A leucine on a helix of the target, D-ribose pyranase from Pasteurella multocida, lay at the center of this site, where both interface helices of a 68-residue minibinder met it. All structures and binding outcomes here were predicted by modeling, not measured.

Target sequence: MKKTALLNAPLSQVIATLGHTDSLTICDAGLPIPKQIERVDLALSAGVPSFLQTFHAVVTEMFVERAIIAEEIKEKNPKILTALLNSLAQLEQQQGNQIEVQYVSHDMFKTYTHASKAIVRSGECSPYANIILYSGVPF

Starting binder: SLEEELRELEREERDLEMAIAFLERLIAKNEASGDPKKQEEAEKDKEFLQELKEKLAEVRARKAAVQQ

The two are predicted to dock like this:
């Protein structure tokens, strides 16, 4: 059995193949996912898994150097943004780097998801609970 | 219990402190960038930072009240 928290086989494979600057999107249940992008659909039911549960599982395996978040989250979902900022701060301490965060409009966010290696769908039903994570190099 | 409430308040306090420190670093970097769009982002983040600082003060006051 795997020793780490991430058990999902397709997601484990995607993360294992990420190169420097490749991106992985983690999204809420409602984000449009382009048909040509690999979909890792974890949604079981409303709220399960949450966005934060999904994020925490991914970052146990992925070395992150940069993230993109839709600017609308600041007004529309401050609770998730606060938790996300806290989690990114903890991740920096674990990784020994500084993670750059860029805010973009939700429209631009959706455009950037077309370049992701995969899009991971959570069961999250609160608005704008999405992030694009860019793979860094731990060496 | 009061013991459980205190543990939750201590956790919330620590989480807010970490989020605030991370946000302060982002604001400083964007202000120093020379990019007007990033400077506008920093100004919006200062508004969110103020909200977090107010929440932190509320948590600290509640924590002090529980400890009495």
């Amino acid at each position: 059995m795997k020793k780490t928290a991430l058990l999902n086989a397709p997601l484990s494979q995607v993360i294992a193949t990420l190169g420097h600057t490749d991106s992985l999107t983690i999204c809420d249940a409602g984000l449009p996912i382009p048909k040509q992008i690999e979909r890792v659909d974890l949604a079981l039911s409303a709220g399960v898994p949450s966005f934060l549960q999904t994020f925490h599982a991914v970052v146990t395996e992925m070395f992150v150097e940069r993230a993109i978040i839709a600017e609308e989250i600041k007004e529309k979902n401050p609770k998730i943004l606060t938790a996300l900022l806290n989690s990114l701060a903890q991740l920096e301490q674990q990784q020994g780097n500084q993670i750059e965060v860029q805010y973009v409009s939700h429209d631009m966010f959706k455009t950037y998801t077309h370049a992701s290696k995969a899009i991971v769908r959570s069961g999250e039903c609160s608005p704008y609970a999405n992030i694009i994570l860019y793979s860094g190099v731990p060496f | 219990s009061l013991e459980e409430e205190l543990r939750e308040l201590e956790r919330e306090e620590r989480d807010l402190e970490m989020a605030i420190a991370f946000l302060e670093r982002l604001i400083a970097k964007n202000e120093a960038s020379g990019d007007p769009k990033k400077q506008e982002e920093a100004e919006k983040d200062k508004e969110f930072l103020q909200e977090l600082k107010e929440k932190l003060a509320e948590v600290r006051a509640r924590k002090a009240a529980v400890q009495q």

That leucine, L85, touched A19, F22 and L23 on binder helix 1 and F48 on helix 2. Around this nonpolar core, binder R25, K38 and D45 formed salt bridges with target E92, E100 and K74, respectively. Each candidate was one mutation away from the template, the best design up to that point.

The predicted effect of R25->F on binding was strongly detrimental. From helix 1, the arginine had paired with target E92, rested against Q98 and hydrogen-bonded to the I99 backbone. Phenylalanine could supply neither polar interaction, which may explain why the candidate found no reliable pose.

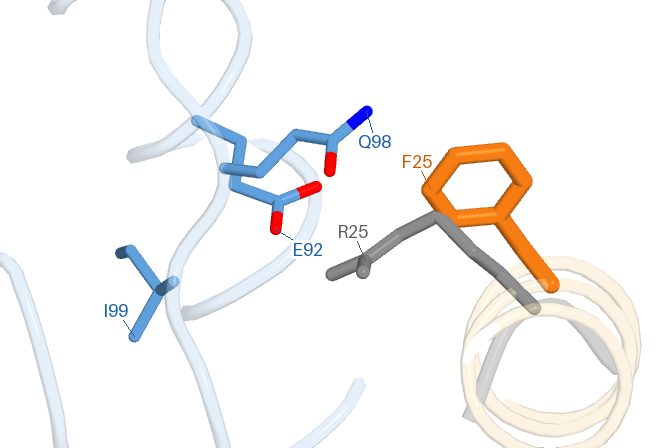
R25->F beside target E92, Q98 and I99, with the old side chain gray, the new one orange and target residues blue. In every panel, a dashed line is a polar contact in that particular model; a bond that most other predictions lack is treated as absent in the text.

Carrying F48->W, the modeled complex appeared much less stable than the template. The phenyl ring had lain against target P78, L81 and L85. The larger indole may not have fitted there, though its placement was too uncertain to tell.

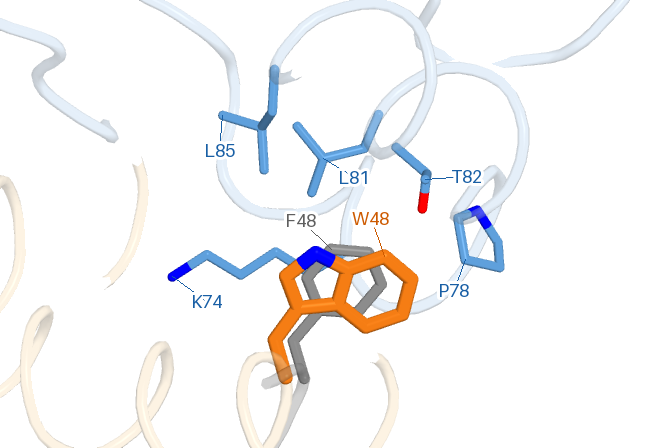
F48->W with target K74, P78, L81, T82 and L85.

The E41->L mutation on helix 2 compromised predicted affinity. Both side chains leaned on target Y103, so the contacts did not explain the loss.

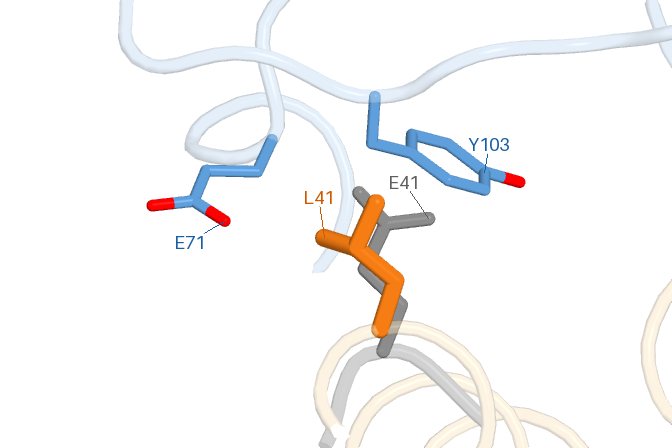
E41->L near target E71 and Y103.

Given F48->Y, the candidate was expected to fall far short of the template in binding. No dependable pose emerged. The only addition was a hydroxyl, plausibly costly to bury against nonpolar target P78, L81 and L85.

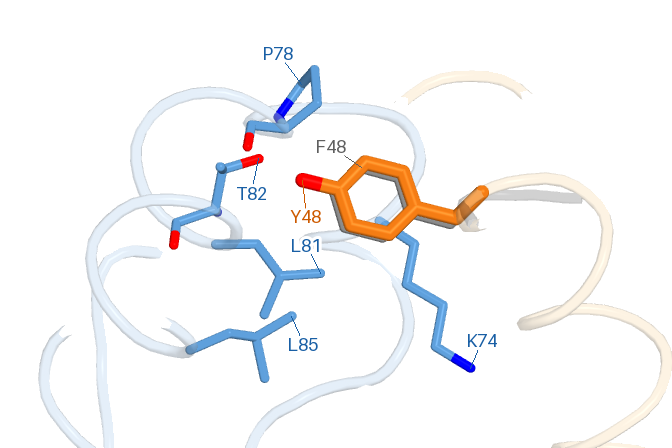
F48->Y laid onto the template's pose, with target K74, P78, L81, T82 and L85.

The F22->V candidate was predicted to bind far less tightly than the template. F22 had spanned target L85, L88, A89, E92 and V101, bridging helix and strand. Valine was probably too short to do so, and the binder's position became uncertain.

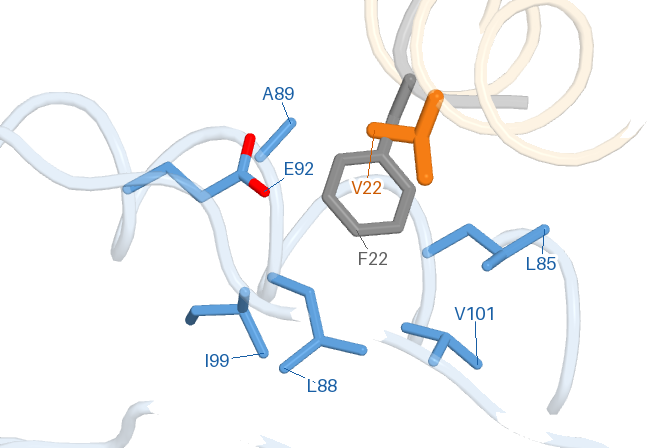
F22->V among target L85, L88, A89, E92, I99 and V101.

When F22->H was modeled, the complex was severely destabilized, with no well-defined arrangement. Histidine kept a flat ring, but a smaller, polar one that presumably suited this largely hydrophobic patch poorly.

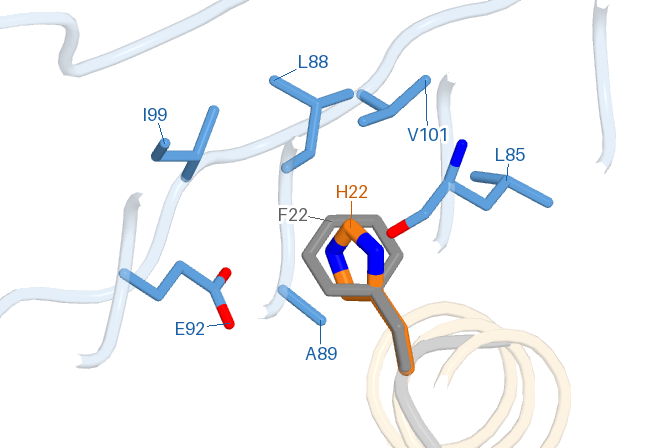
F22->H among target L85, L88, A89, E92, I99 and V101.

The computed effect of E41->Q on binding was favorable, and this candidate became the template. Contact with target Y103 persisted. The amide removed a charge and added a hydrogen-bond donor, either of which might have helped beside the target's strand.

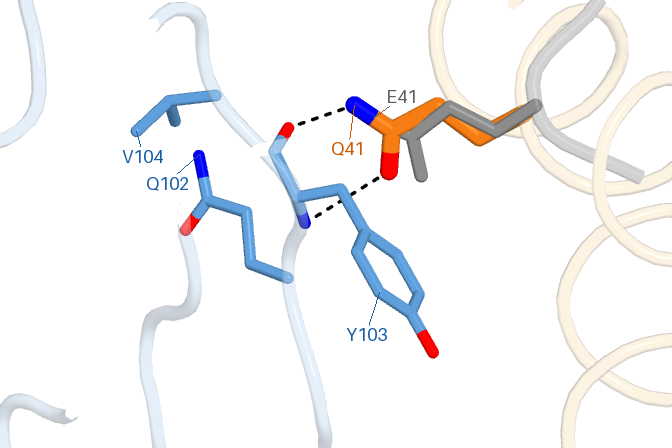
E41->Q beside target Q102, Y103 and V104.

With K44->R on helix 2, the modeled complex appeared about as stable as the template, which was retained. Lysine had only grazed target E71 and K74. Arginine formed a salt bridge with E71 but approached the positive K74, so attraction and repulsion may have canceled.

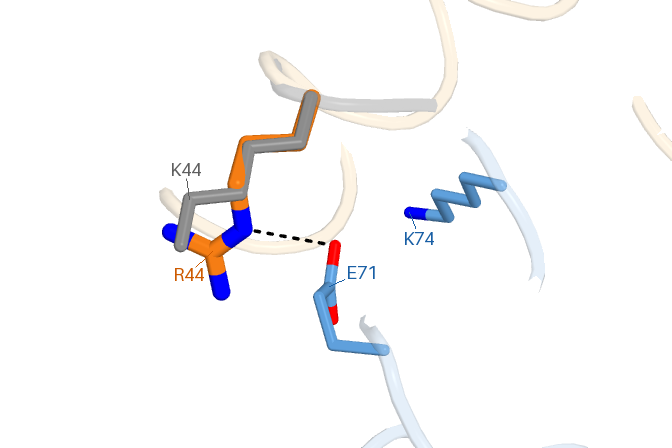
K44->R with target E71 and K74.

The L26->K mutation on helix 1 boosted predicted affinity and was carried forward. Leucine had touched target V101, whereas lysine paired with E92 and hydrogen-bonded to the I99 backbone, likely a better use of the site's polar rim. Elsewhere, binder K38 replaced K29 as the partner of target E100, and binder M18 gained contact with target N86.

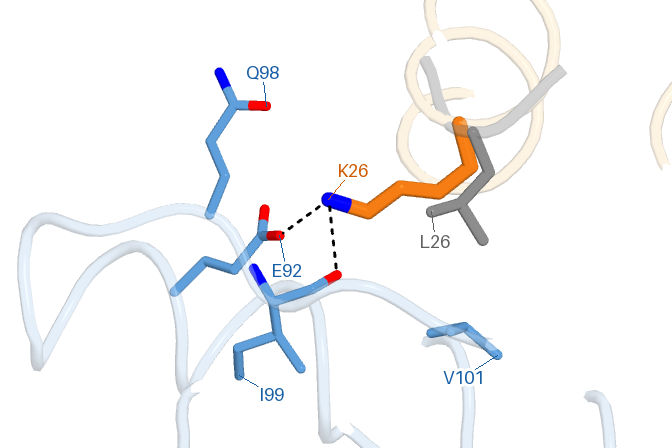
L26->K with target E92, Q98, I99 and V101.

Given Q41->A, binding was expected to fall well below the template's. Glutamine had been hydrogen-bonding to the backbone of target V101 and resting on Y103. Alanine presumably reached neither, and the binder could not be placed with confidence.

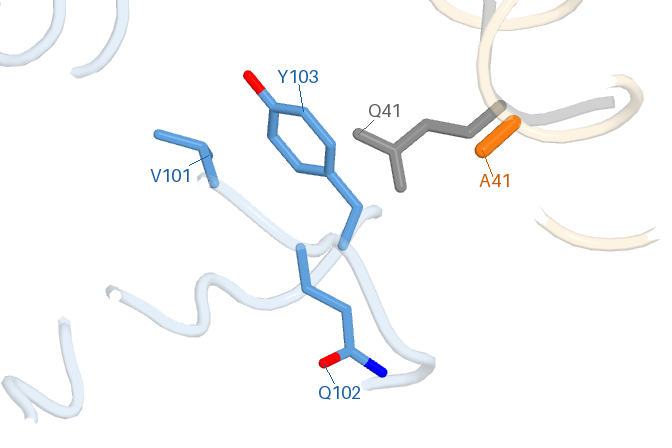
Q41->A beside target V101, Q102 and Y103.

The F48->H candidate was computed to bind much less tightly than the template. Of target P78, L81 and L85, histidine kept only L81, suggesting that a small polar ring covered this surface poorly. Binder Q41 and L52 also lost their links to target V101 and T82, although binder D15 gained a hydrogen bond to target N86.

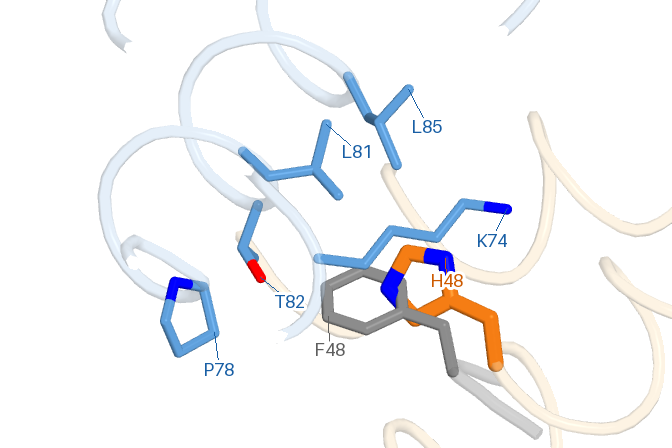
F48->H with target K74, P78, L81, T82 and L85.

When K26->R was modeled, the complex was greatly destabilized and had no trustworthy pose. The charge was unchanged, so the bulkier guanidinium may have been unable to sit where lysine's amine joined target E92 and the I99 backbone.

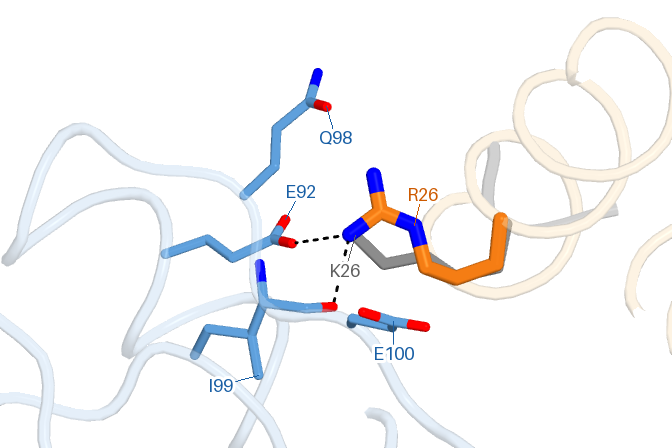
K26->R near target E92, Q98, I99 and E100.

The predicted effect of M18->G on binding was favorable, and the mutation entered the template. On helix 1, methionine had covered target N86, A89 and Q90, while glycine only brushed N86 and A89. Binder D15 now met target T82 and A83 and hydrogen-bonded to N86, so removing bulk perhaps let the helix settle differently. The gain came despite glycine's low helix propensity, and despite binder K38 and Q41 parting from target E100 and Y103.

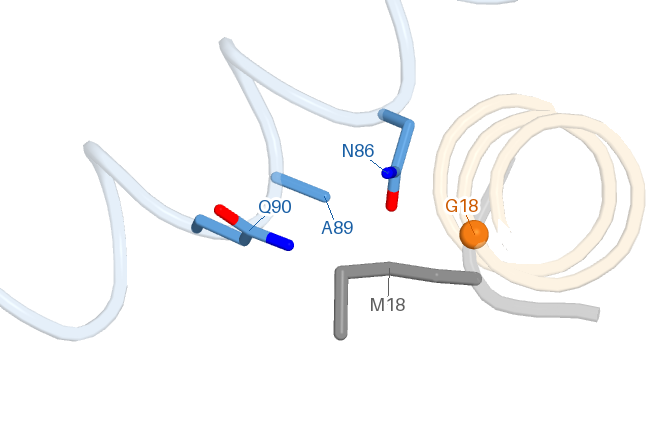
M18->G with target N86, A89 and Q90.

Carrying the reversion Q41->E, the modeled complex appeared roughly as stable as the template, so Q41 stayed. Glutamate lost the hydrogen bond to target V101 and merely skimmed the strand, while binder K26 traded target E92 and I99 for V101. These losses left the tie unexplained, but glutamine's earlier advantage seemed to depend on context.

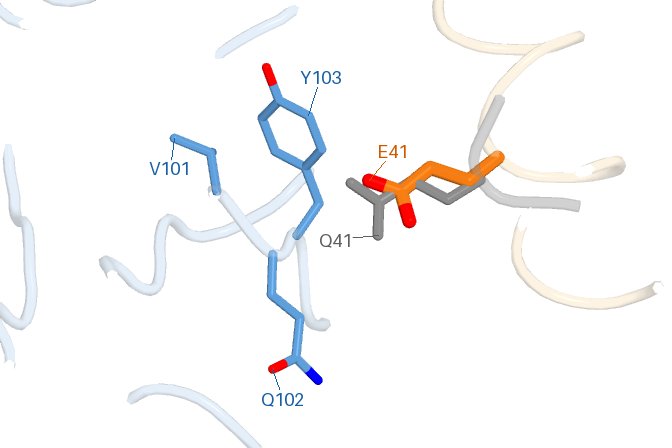
Q41->E beside target V101, Q102 and Y103.

The F22->W mutation reduced computed affinity. Tryptophan retained target L85, A89 and V101 and hydrogen-bonded to E92, but lost L88. Binder K29 also paired with target E100. The new polar contacts apparently did not make up for a poorer hydrophobic fit.

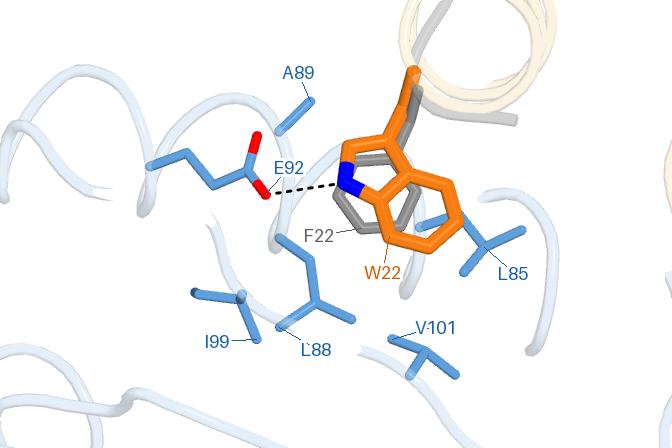
F22->W among target L85, L88, A89, E92, I99 and V101.

Given F22->R, the candidate was expected to trail the template in binding by a wide margin. No convincing pose was found. Even with target E92 nearby, a charge among L85, L88 and V101 was probably a poor substitute for the phenyl ring.

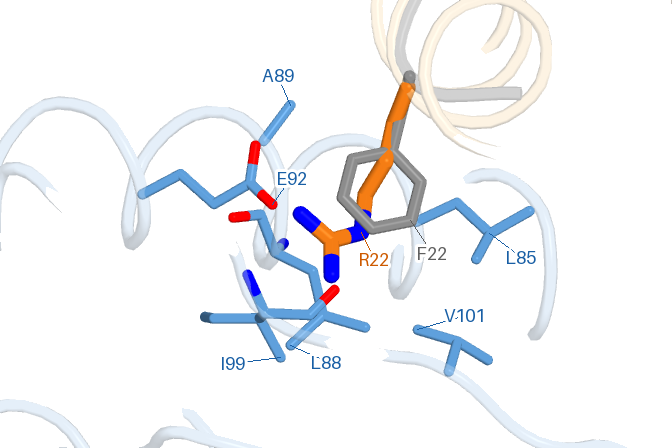
F22->R laid onto the template's pose, with target L85, L88, A89, E92, I99 and V101.

The E51->K candidate was predicted to bind more tightly than the template, and replaced it. The glutamate on helix 2 had made no lasting target contact, whereas lysine formed a salt bridge with target E75, plausibly extending the interface. Binder K38, Q41 and F48 also regained target E100, Y103 and P78, respectively, while binder D15 left target T82.

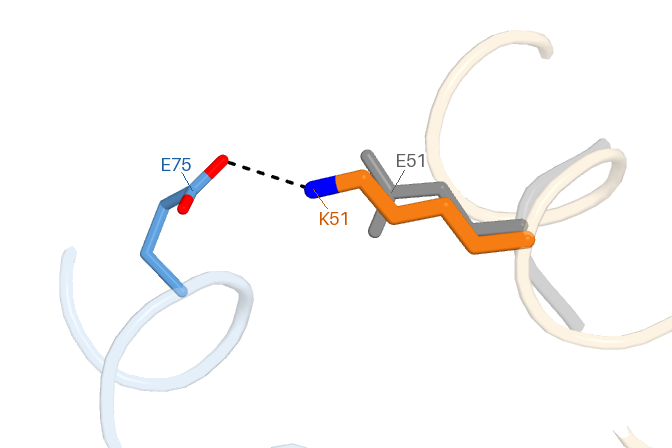
E51->K with target E75.

When D45->W was modeled on helix 2, the complex was destabilized. Tryptophan reached target I69, L85, V101 and Y103 but gave up the salt bridge with K74. Binder K38 and Q41 lost their polar links to target E100 and V101, although binder K26, K44 and L52 gained contacts. The added packing seemed worth less than the polar interactions it displaced.

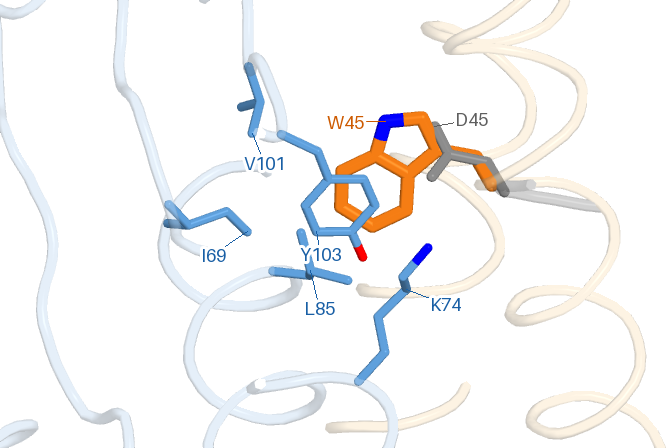
D45->W with target I69, K74, L85, V101 and Y103.

The computed effect of K44->A on binding was detrimental. Lysine had made only glancing contact with target E71 and K74, and alanine still grazed K74. The cost may have been indirect, since binder Q41 and F48 slipped off target Y103 and P78, even as binder D15 recovered target T82.

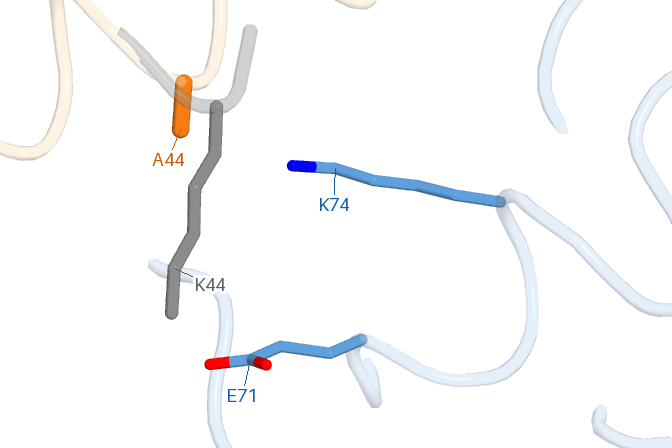
K44->A with target E71 and K74.

The best design overall carried M18->G + L26->K + E41->Q + E51->K. Its interface was modeled with confidence, and it was predicted to bind far better than the starting binder.

Final sequence: SLEEELRELEREERDLEGAIAFLERKIAKNEASGDPKKQEQAEKDKEFLQKLKEKLAEVRARKAAVQQ

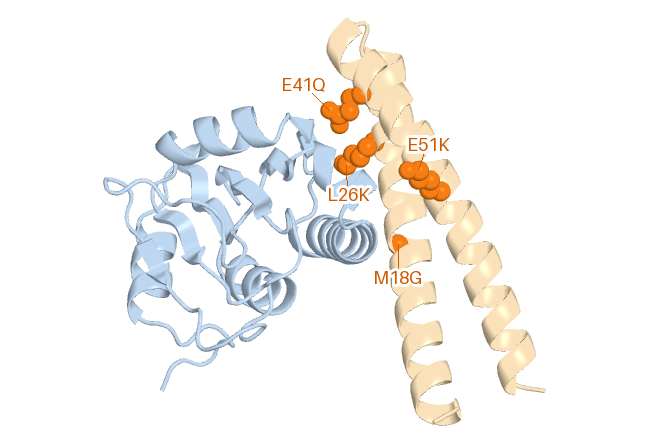
The final complex, with the target pale blue, the binder pale orange and the side chains changed from the start as orange spheres.

Taken together, the predictions favored a binder anchored by two phenylalanines: F22 against target L85, L88, A89 and V101, and F48 against target K74, P78 and L81, with binder A19 and L23 also covering L85. Around that core they favored complementary charges, with binder R25 and K26 facing target E92, K38 facing E100, D45 facing K74 and K51 facing E75. Binder position 41 did best with a long polar side chain, glutamine or, in one background, equally glutamate. Glycine was preferred to methionine at 18, and lysine or arginine served at 44.

The predictions disfavored every replacement tried for either phenylalanine, even other aromatics, along with aromatic rings in place of the salt bridges at binder positions 25 and 45, arginine at 26, leucine at 41 and alanine at 41 or 44.